# Residue replacements in a minibinder against a Clostridiaceae helix-turn-helix protein

One phenylalanine stands out among the aliphatic and charged residues at this site. It belongs to a helix-turn-helix protein from Clostridiaceae, the target here; the sequence shown may be one domain of it. Proteins with this fold commonly bind DNA.

Target sequence: MNLIKLGNILKNRRLELKLSLRKAAELIGISHNYLSIIEKAHDPRSNAPIKPTFETLKLISEAYEMNINKLLVLAGYHEYIKSVEEIYTAQELSKLVPEEYREAFRKLNMKQIRFVKKMVDEDIDLEILGNVIEKLKELKISLDRLEVKDKKDYK

Starting binder, 88 residues: SSKKMSKKDQKTLKKLIKEIKELIDYLESKKDSEHPEKVKELKERAEILLKFVEKKLASGDDLYSEIIIARFLIVYKFLVYEAKKLLN

Predicted structure:
């Protein structure tokens, strides 16, 4: 953990973007006093550095267009890097898909992704797939009307 | 120390790199099309994807490889689809 190095990196990036403390804080969504304390790695009230929260580092990385993993290591959050790296990668890659699909792309879980990969690998016609989905919906409704308790809990 | 990426995943990434480079070359060959600004934009998105795929391959680690590689494939398929719609 190196909060002094973290503060220096954030100050340098802010200056690269030609942002004042006030404009940067507004963009991030935190107070400019809090941003100043983070950059200096010194809170005058406690006479000690402040460890920024994970949420604060996420907001900063988004506003400054930085790799959050570097910030997390410097702030001592290295145990979170694995899940945060996947989330951050999904966010960055979503910018490469059409706007209407971006939220769905970010939210895809592993089962949904494996299904999409299989569809692509097997060159499955999406119109045919849509018809199959509608037929499965109709079958499910029919089964529910029969009030059959044969469903098992599946993850 | 994290696990190393499987040979299957490395082969998938190498094939994808080749395919993205072919898409970039194709889009460059079409820069004088009816919509040159849209072709340029697609090419820039393909170049960004290429950097992500190359970085993942160079890392050599298995960290979320399955989901990240699948996201690369989805993005690539969107770029190909958009190129076909634009250029027929």
């Amino acid at each position: 953990m190196n909060l002094i190095k973290l503060g220096n990196i954030l100050k340098n990036r802010r200056l690269e973007l030609k942002l004042s403390l006030r404009k940067a804080a507004e963009l991030i969504g935190i107070s400019h006093n809090y941003l100043s304390i983070i950059e200096k790695a010194h809170d005058p009230r406690s006479n000690a550095p402040i460890k920024p929260t994970f949420e604060t580092l996420k907001l900063i990385s988004e506003a400054y267009e930085m790799n959050i993993n570097k910030l997390l290591v410097l702030a001592g959050y290295h145990e979170y890097i694995k899940s945060v790296e996947e989330i951050y990668t999904a966010q960055e890659l979503s910018k490469l898909v059409p706007e209407e699909y971006r939220e769905a792309f970010r939210k895809l879980n592993m089962k949904q992704i494996r299904f999409v990969k299989k569809m692509v690998d097997e060159d499955i016609d999406l119109e045919i797939l849509g018809n199959v989905i509608e037929k499965l919906k109709e079958l499910k409704i029919s089964l529910d009307r029969l009030e059959v308790k044969d469903k098992k809990d599946y993850k | 120390s994290s696990k190393k990426m499987s040979k299957k995943d490395q082969k998938t990434l190498k094939k994808l790199i080749k395919e993205i480079k072919e898409l970039i070359d194709y889009l460059e060959s079409k820069k004088d099309s009816e919509h040159p600004e849209k072709v340029k934009e697609l090419k820039e998105r393909a170049e960004i994807l290429l950097k992500f795929v190359e970085k993942k391959l160079a890392s050599g680690d298995d960290l979320y490889s399955e989901i990240i590689i699948a996201r690369f494939l989805i993005v690539y398929k969107f770029l190909v689809y958009e190129a076909k719609k634009l250029l027929n």

The phenylalanine is target Phe105. In the starting complex it meets Arg71, Ile74 and Val75, all on the binder's third helix, which supplies most of the interface. Greasy target residues such as Leu93, Leu96 and Ile113 lie among acidic and basic ones, including Glu86 and Arg114. The binder's second helix adds Arg45, Ile48 and Phe52. Structures and outcomes alike are computed, by predicting each complex and scoring its interface; nothing is measured.

## 1. Lysine in place of Leu63

Binder Leu63 sits in the loop before the third helix and only grazes target Glu85. With lysine in place of Leu63, binding is predicted to stay level, and the running best is unchanged. Lys63 still does no more than graze Glu85. The likely reason is that this position contributes little: the new positive charge lies near an acidic residue, yet no salt bridge forms in the model.

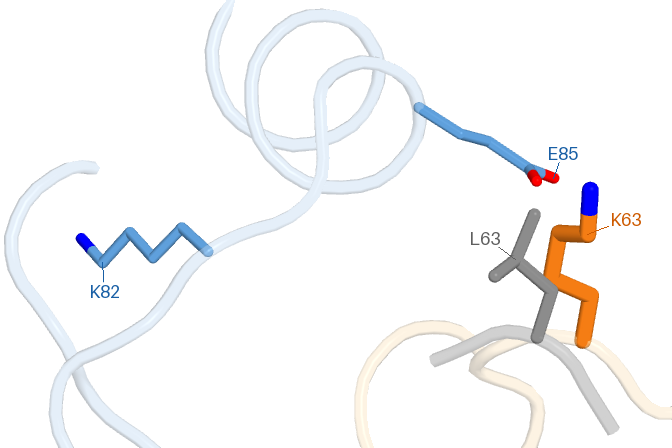
Lysine in place of binder Leu63, near target Lys82 and Glu85; the old side chain is gray, the new one orange and the target's residues blue. Only one of the repeated predictions is pictured each time, with dashes for its possible hydrogen bonds; the description keeps to bonds found in a majority of the models.

## 2. Glycine in place of Tyr64, valine in place of Leu86

Binder Tyr64, in the same loop, lies against target Lys82, Ser83 and Glu86. Leu86, near the end of the third helix, has no steady target contact. Computationally, the binder carrying both replacements binds comparably to the running best, which stays as it was. Gly64 makes only slight contact with Lys82 and Glu86, Val86 makes none that lasts, and binder Arg71 loses its salt bridge with Glu86. The level result suggests that the tyrosine's contacts are worth little in this setting.

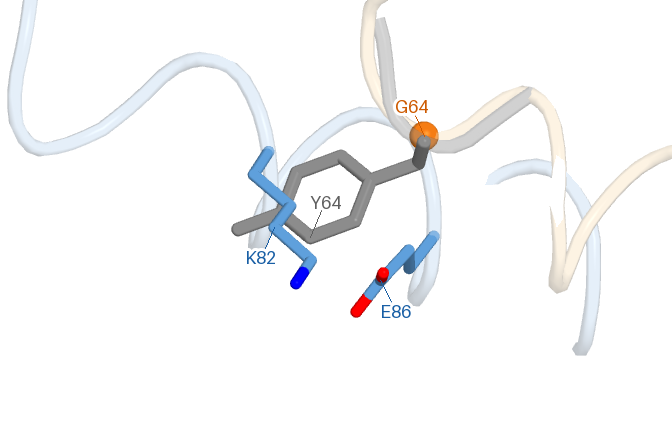
Glycine in place of binder Tyr64, near target Lys82 and Glu86, with the old binder laid onto the new pose.

## 3. Methionine in place of Arg71, tryptophan in place of Val75

Both residues are on the binder's third helix. Arg71 forms a salt bridge with target Glu86, hydrogen-bonds to the backbone of Phe105, Arg106 and Leu108, and covers Ala90, Phe105 and Ile113. Val75 rests against Leu96 and Phe105. The predicted affinity of the binder for the target following this double replacement, with the running best as reference, decreases greatly, so the variant is dropped. The model is too uncertain to assign new contacts. Methionine cannot replace arginine's charge and tryptophan is much bulkier than valine; either could be at fault.

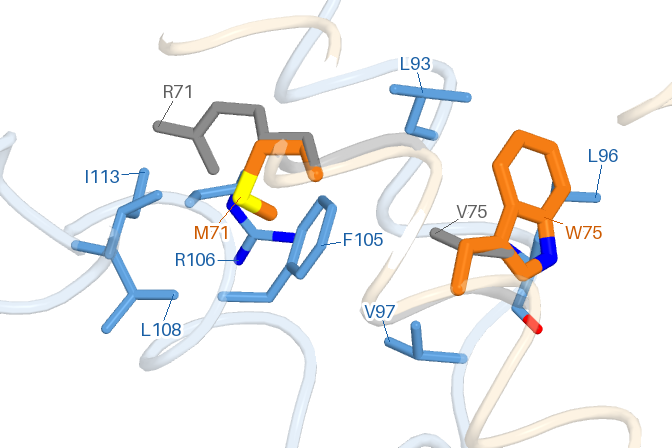
Methionine in place of binder Arg71 and tryptophan in place of Val75, laid onto the earlier design's pose, with target Leu93, Leu96, Val97, Phe105, Arg106, Leu108 and Ile113.

## 4. Tryptophan in place of Val75, aspartate in place of Glu82

Val75 again starts against target Leu96 and Phe105, while binder Glu82, further along the third helix, touches Pro98. With these two replacements in place, predicted binding falls far below the running best, which is kept. Once more the pose is too unsure to read contacts from. Tryptophan's bulk at position 75 is a plausible cause, being common to both failed pairs, but neither pair tests it alone.

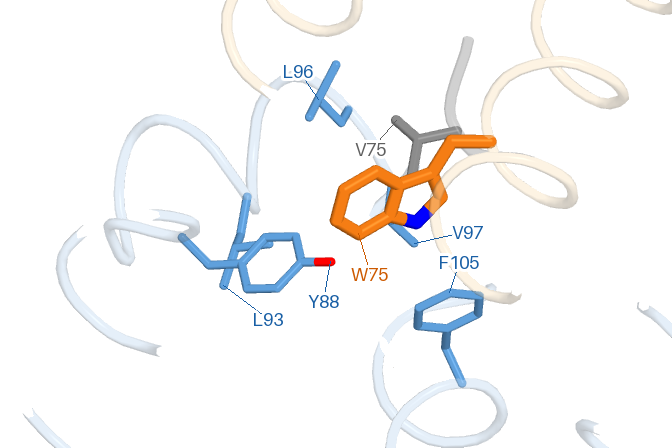
Tryptophan in place of binder Val75, near target Tyr88, Leu93, Leu96, Val97 and Phe105.

## 5. Lysine in place of Arg45, isoleucine in place of Leu73

Binder Arg45, on the second helix, hydrogen-bonds to the backbone of target Leu96 and also lies against that residue. Leu73, on the third helix, covers Lys117. Computationally, the binder carrying both replacements binds comparably to the running best, which again stands. Lys45 keeps its contact with Leu96 but loses the hydrogen bond, and Ile73 has no steady contact. Neither loss appears costly here, though opposing effects could cancel.

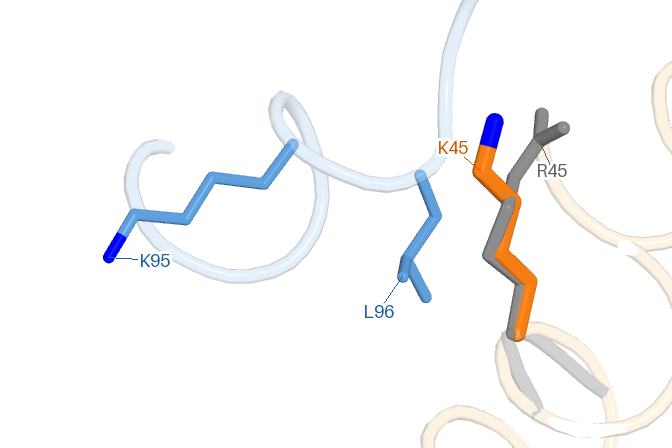
Lysine in place of binder Arg45, near target Lys95 and Leu96, with the old binder laid onto the new pose.

## 6. Glycine in place of Tyr64, tyrosine in place of Leu73

This variant again removes loop residue Tyr64, with its contacts to target Lys82, Ser83 and Glu86, and changes Leu73, which covers Lys117. The predicted affinity of the binder for the target following the pair, with the running best as reference, increases, and the variant becomes the new running best. Gly64 barely meets Lys82, while Tyr73 reaches Val120 and Leu126. On the binder's first helix, Lys8 now contacts Asp121 and Asp9 forms a salt bridge with Lys117, although Asp9 also lies near the like-charged Asp121. Arg71 loses its salt bridge with Glu86. The larger, aromatic Tyr73 may help by covering more greasy surface, but the pair does not separate its effect from that of Gly64.

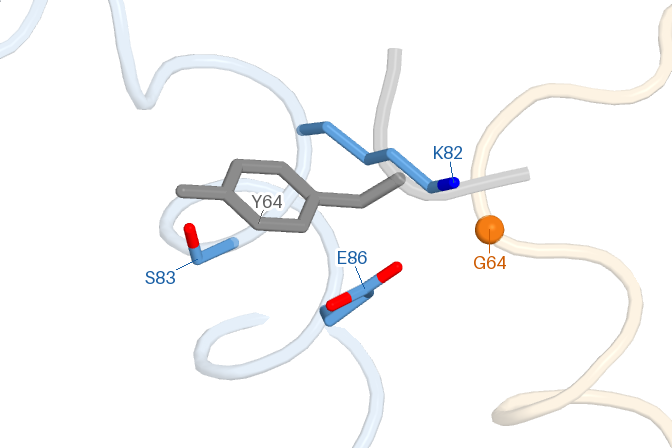
Glycine in place of binder Tyr64, near target Lys82, Ser83 and Glu86.

## 7. Glutamine in place of Glu66

Binder Glu66, near the start of the third helix, forms a salt bridge with target Arg114 and lies against Lys117. With glutamine in place of Glu66, binding is predicted to fall sharply, and the running best stays. Gln66 only skims Met110 and Ile113. The first-helix contacts of Lys8 with Asp121 and Asp9 with Lys117 vanish too, despite new salt bridges from Lys56 to Glu85 and Arg71 to Glu86. Glutamine is similar in size but uncharged, so the lost charge pairing with Arg114 is the likeliest cause.

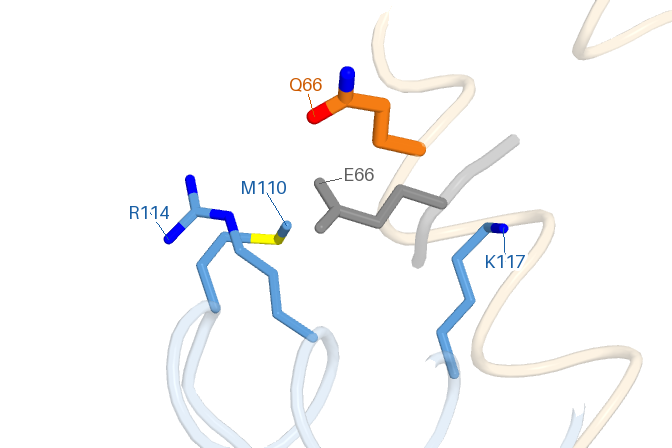
Glutamine in place of binder Glu66, near target Met110, Arg114 and Lys117.

## 8. Threonine in place of Phe78

Binder Phe78, on the third helix, covers target Val97, Pro98 and Tyr101. Computationally, the binder carrying threonine in place of Phe78 binds favorably compared with the running best, and it takes over that role. Thr78 keeps Val97 and Pro98 but gives up Tyr101. Meanwhile binder Ile74 gains Val132, Ile133 and Leu136, and a salt bridge from Lys15 to Asp123 is lost. The smaller side chain may let the helix settle so that Ile74 is better buried.

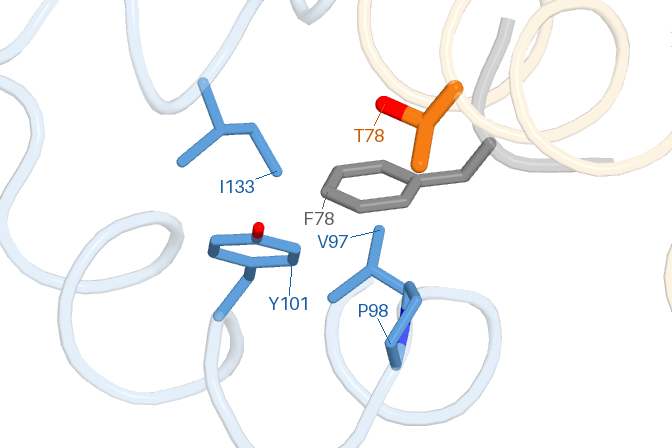
Threonine in place of binder Phe78, near target Val97, Pro98, Tyr101 and Ile133.

## 9. Phenylalanine in place of Lys77

Binder Lys77, on the third helix, forms a salt bridge with target Asp125 and lies along Leu126. The predicted affinity of the binder for the target following this replacement, with the running best as reference, decreases, and the variant is not kept. Phe77 still touches Leu126, but Tyr73 loses that residue and Ile74 loses Val132 and Ile133. Phenylalanine cannot pair with Asp125, which probably outweighs any greasy contact it offers.

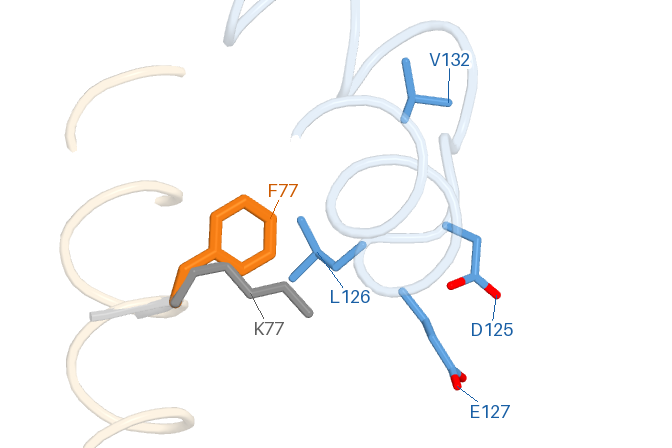
Phenylalanine in place of binder Lys77, near target Asp125, Leu126, Glu127 and Val132.

## 10. Asparagine in place of Ile68, glutamine in place of Thr78

Binder Ile68 touches target Glu85 and Thr89, and Thr78 touches Val97 and Pro98; both are on the third helix. With the two replacements in place, binding is predicted to drop steeply, leaving the running best as it was. Asn68 retains only Thr89 and Gln78 only Pro98, while Leu49 on the second helix loses Leu96. Asparagine's polarity suits a greasy contact poorly and glutamine is larger than threonine, but the two effects cannot be told apart.

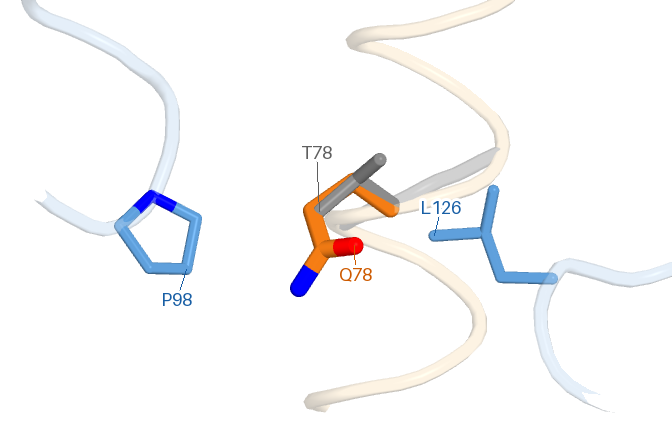
Glutamine in place of binder Thr78, near target Pro98 and Leu126, with the old binder laid onto the new pose.

## 11. Isoleucine in place of Leu49

Binder Leu49, on the second helix, rests against target Leu96. Computationally, the binder carrying isoleucine in place of Leu49 binds comparably to the running best, which is retained. Ile49 makes the same contact. The two side chains are equally large and equally greasy, which probably explains the level result.

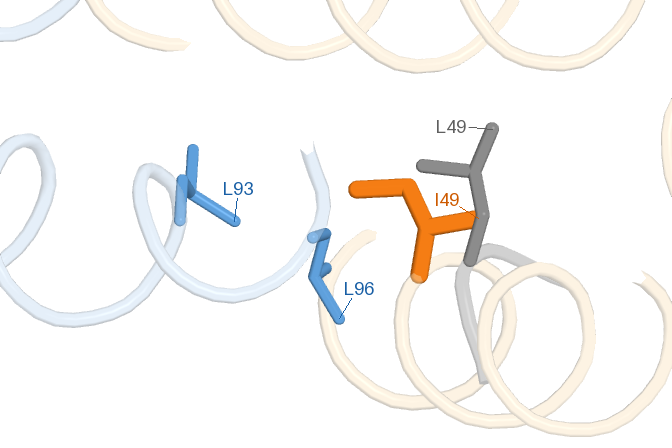
Isoleucine in place of binder Leu49, near target Leu93 and Leu96.

## 12. Histidine in place of Arg45, valine in place of Ile74

Binder Arg45 hydrogen-bonds to the backbone of target Leu96 and touches its side chain. Ile74, on the third helix, meets Phe105, Val116, Val132, Ile133 and Leu136. The predicted affinity of the binder for the target following both replacements, with the running best as reference, decreases greatly, and the variant is set aside. His45 keeps Leu96 without the hydrogen bond, and Val74 keeps only Phe105. Valine's smaller size may leave the greasy pocket underfilled, though histidine's share is unknown.

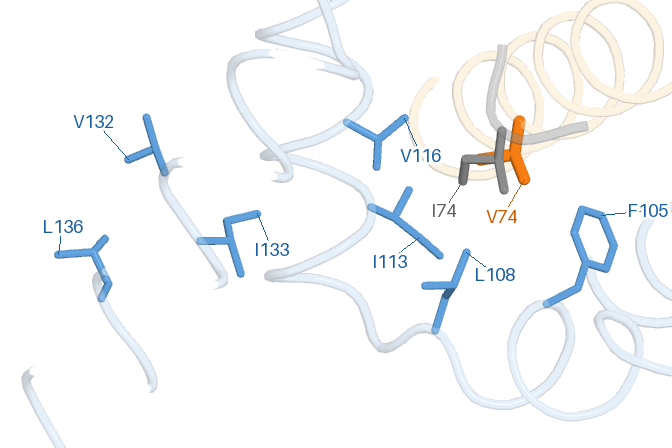
Valine in place of binder Ile74, near target Phe105, Leu108, Ile113, Val116, Val132, Ile133 and Leu136.

## 13. Arginine in place of Tyr73, methionine in place of Lys77

Binder Tyr73 covers target Val120 and Leu126, and Lys77 pairs with Asp125 while lying along Leu126. With both replaced, predicted binding falls by a large margin, and the running best holds. Neither Arg73 nor Met77 finds a steady contact, and the first helix loses the contacts of Lys8 with Asp121 and of Asp9 with Lys117. The variant gives up an aromatic contact and a charge pair together, so the blame cannot be divided.

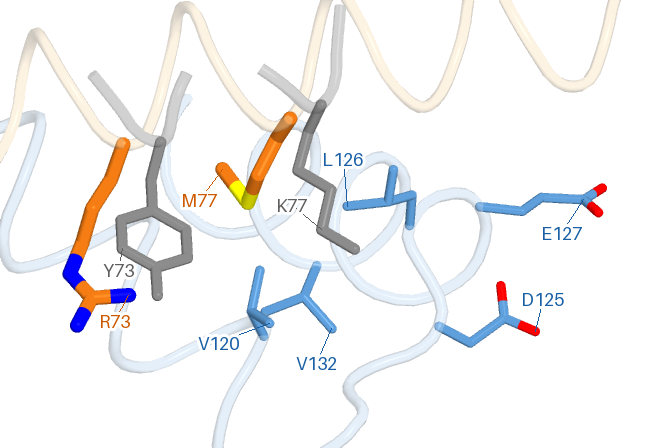
Methionine in place of binder Lys77 and arginine in place of Tyr73, near target Val120, Asp125, Leu126, Glu127 and Val132.

## 14. Valine in place of Arg71, glutamate in place of Lys84

Binder Arg71 now covers target Ala90, Phe105 and Ile113 and hydrogen-bonds to the backbone of Phe105. Lys84, near the end of the third helix, forms a salt bridge with Glu127. Computationally, the binder carrying both replacements binds far less favorably than the running best, which is kept. Val71 meets Leu93 and Phe105 without the hydrogen bond, and Glu84 has no steady contact. Valine is shorter and uncharged, and glutamate would repel Glu127; either may contribute.

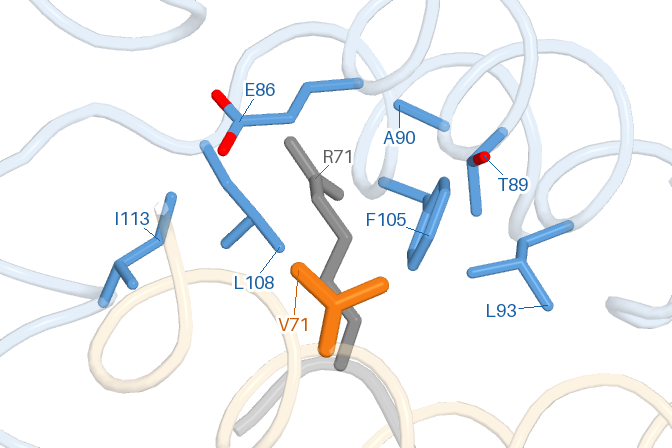
Valine in place of binder Arg71, near target Glu86, Thr89, Ala90, Leu93, Phe105, Leu108 and Ile113.

## 15. Valine in place of Leu49

Binder Leu49 is again the residue changed, with its contact to target Leu96. The predicted affinity of the binder for the target following this replacement, with the running best as reference, decreases, so leucine stays. Val49 still touches Leu96, but Ile74 loses Ile133 and Lys84 loses its salt bridge with Glu127. Valine is smaller than leucine or isoleucine, so it may simply fill the space less well.

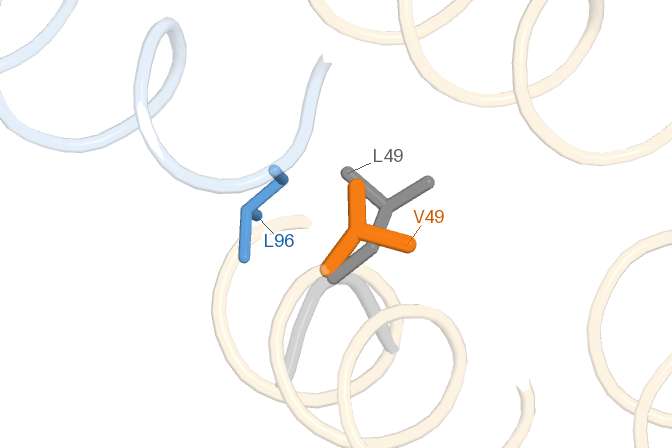
Valine in place of binder Leu49, near target Leu96, with the old binder laid onto the new pose.

## 16. Asparagine in place of Asp9

Binder Asp9, on the first helix, forms a salt bridge with target Lys117 and lies close to the like-charged Asp121. With asparagine in place of Asp9, binding is predicted to fall heavily, and the running best is unchanged. Asn9 has no steady contact, and neighboring Lys8 loses Asp121. Asparagine is nearly the same size but neutral, so the missing attraction to Lys117 probably matters more than any relief from Asp121.

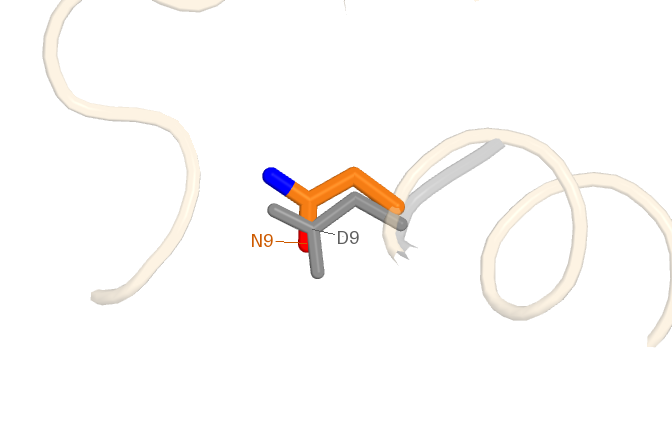
Asparagine in place of binder Asp9, with the old binder laid onto the new pose; no target residue is close enough to be drawn.

## 17. Glutamine in place of Glu82

Binder Glu82, on the third helix, touches target Pro98. Computationally, the binder carrying glutamine in place of Glu82 binds far less favorably than the running best, which therefore remains. Gln82 keeps the Pro98 contact, while Lys8 loses its hydrogen bond to the backbone of Asp121 and Ile74 loses Val132 and Leu136. The contacts at position 82 itself do not explain so large a drop.

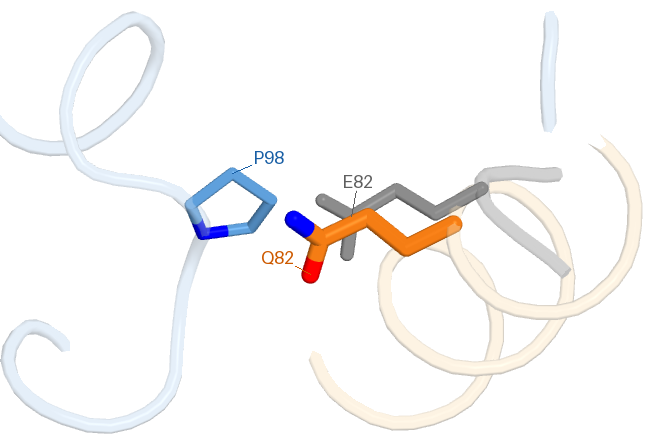
Glutamine in place of binder Glu82, near target Pro98.

## The overall best design

The best design carries glycine in place of Tyr64, tyrosine in place of Leu73 and threonine in place of Phe78. It is predicted to bind far better than the starting binder, with a confidently modelled interface.

Final binder: SSKKMSKKDQKTLKKLIKEIKELIDYLESKKDSEHPEKVKELKERAEILLKFVEKKLASGDDLGSEIIIARFYIVYKTLVYEAKKLLN

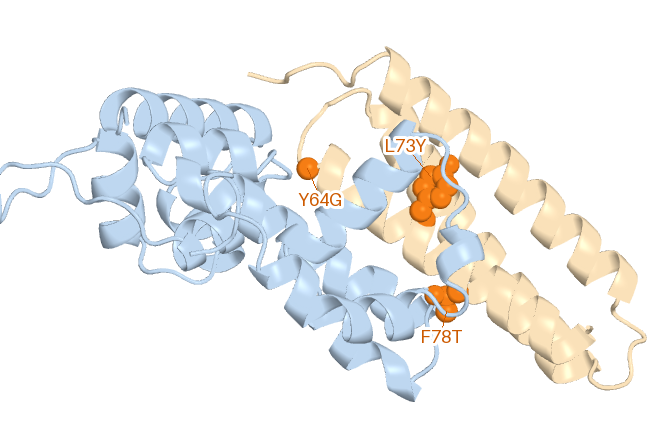
The whole final complex, with the target pale blue, the binder pale orange, and the side chains that differ from the start shown as orange spheres.

## What this target wants from a binder

The predictions favor a charged rim that answers the target's own charges. Acidic side chains at binder positions 9 and 66 suit target Lys117 and Arg114, and neutralizing either one alone is costly in the model. Lysine at position 77 suits Asp125. Lysine at 84 probably suits Glu127, though it was changed only together with Arg71. Glutamate is also favored at 82, for reasons the contacts leave open.

Between these charges the target wants well-fitted greasy side chains. Leucine or isoleucine serves at position 49 against Leu96, while valine appears too small. Isoleucine at 68 and 74, valine at 75 and tyrosine at 73 look favorable, but the evidence comes from paired replacements. Arginine at 71, beside Phe105, has the same support: both pairs that removed it fared far worse.

Threonine at 78 is predicted to do better than phenylalanine, a reminder that a larger contact is not always a better one. Positions 63 and 64 seem tolerant, and lysine may stand in for arginine at 45. What the predictions advise against is removing paired charges, shrinking side chains that fill greasy pockets, and, more tentatively, forcing tryptophan in at 75.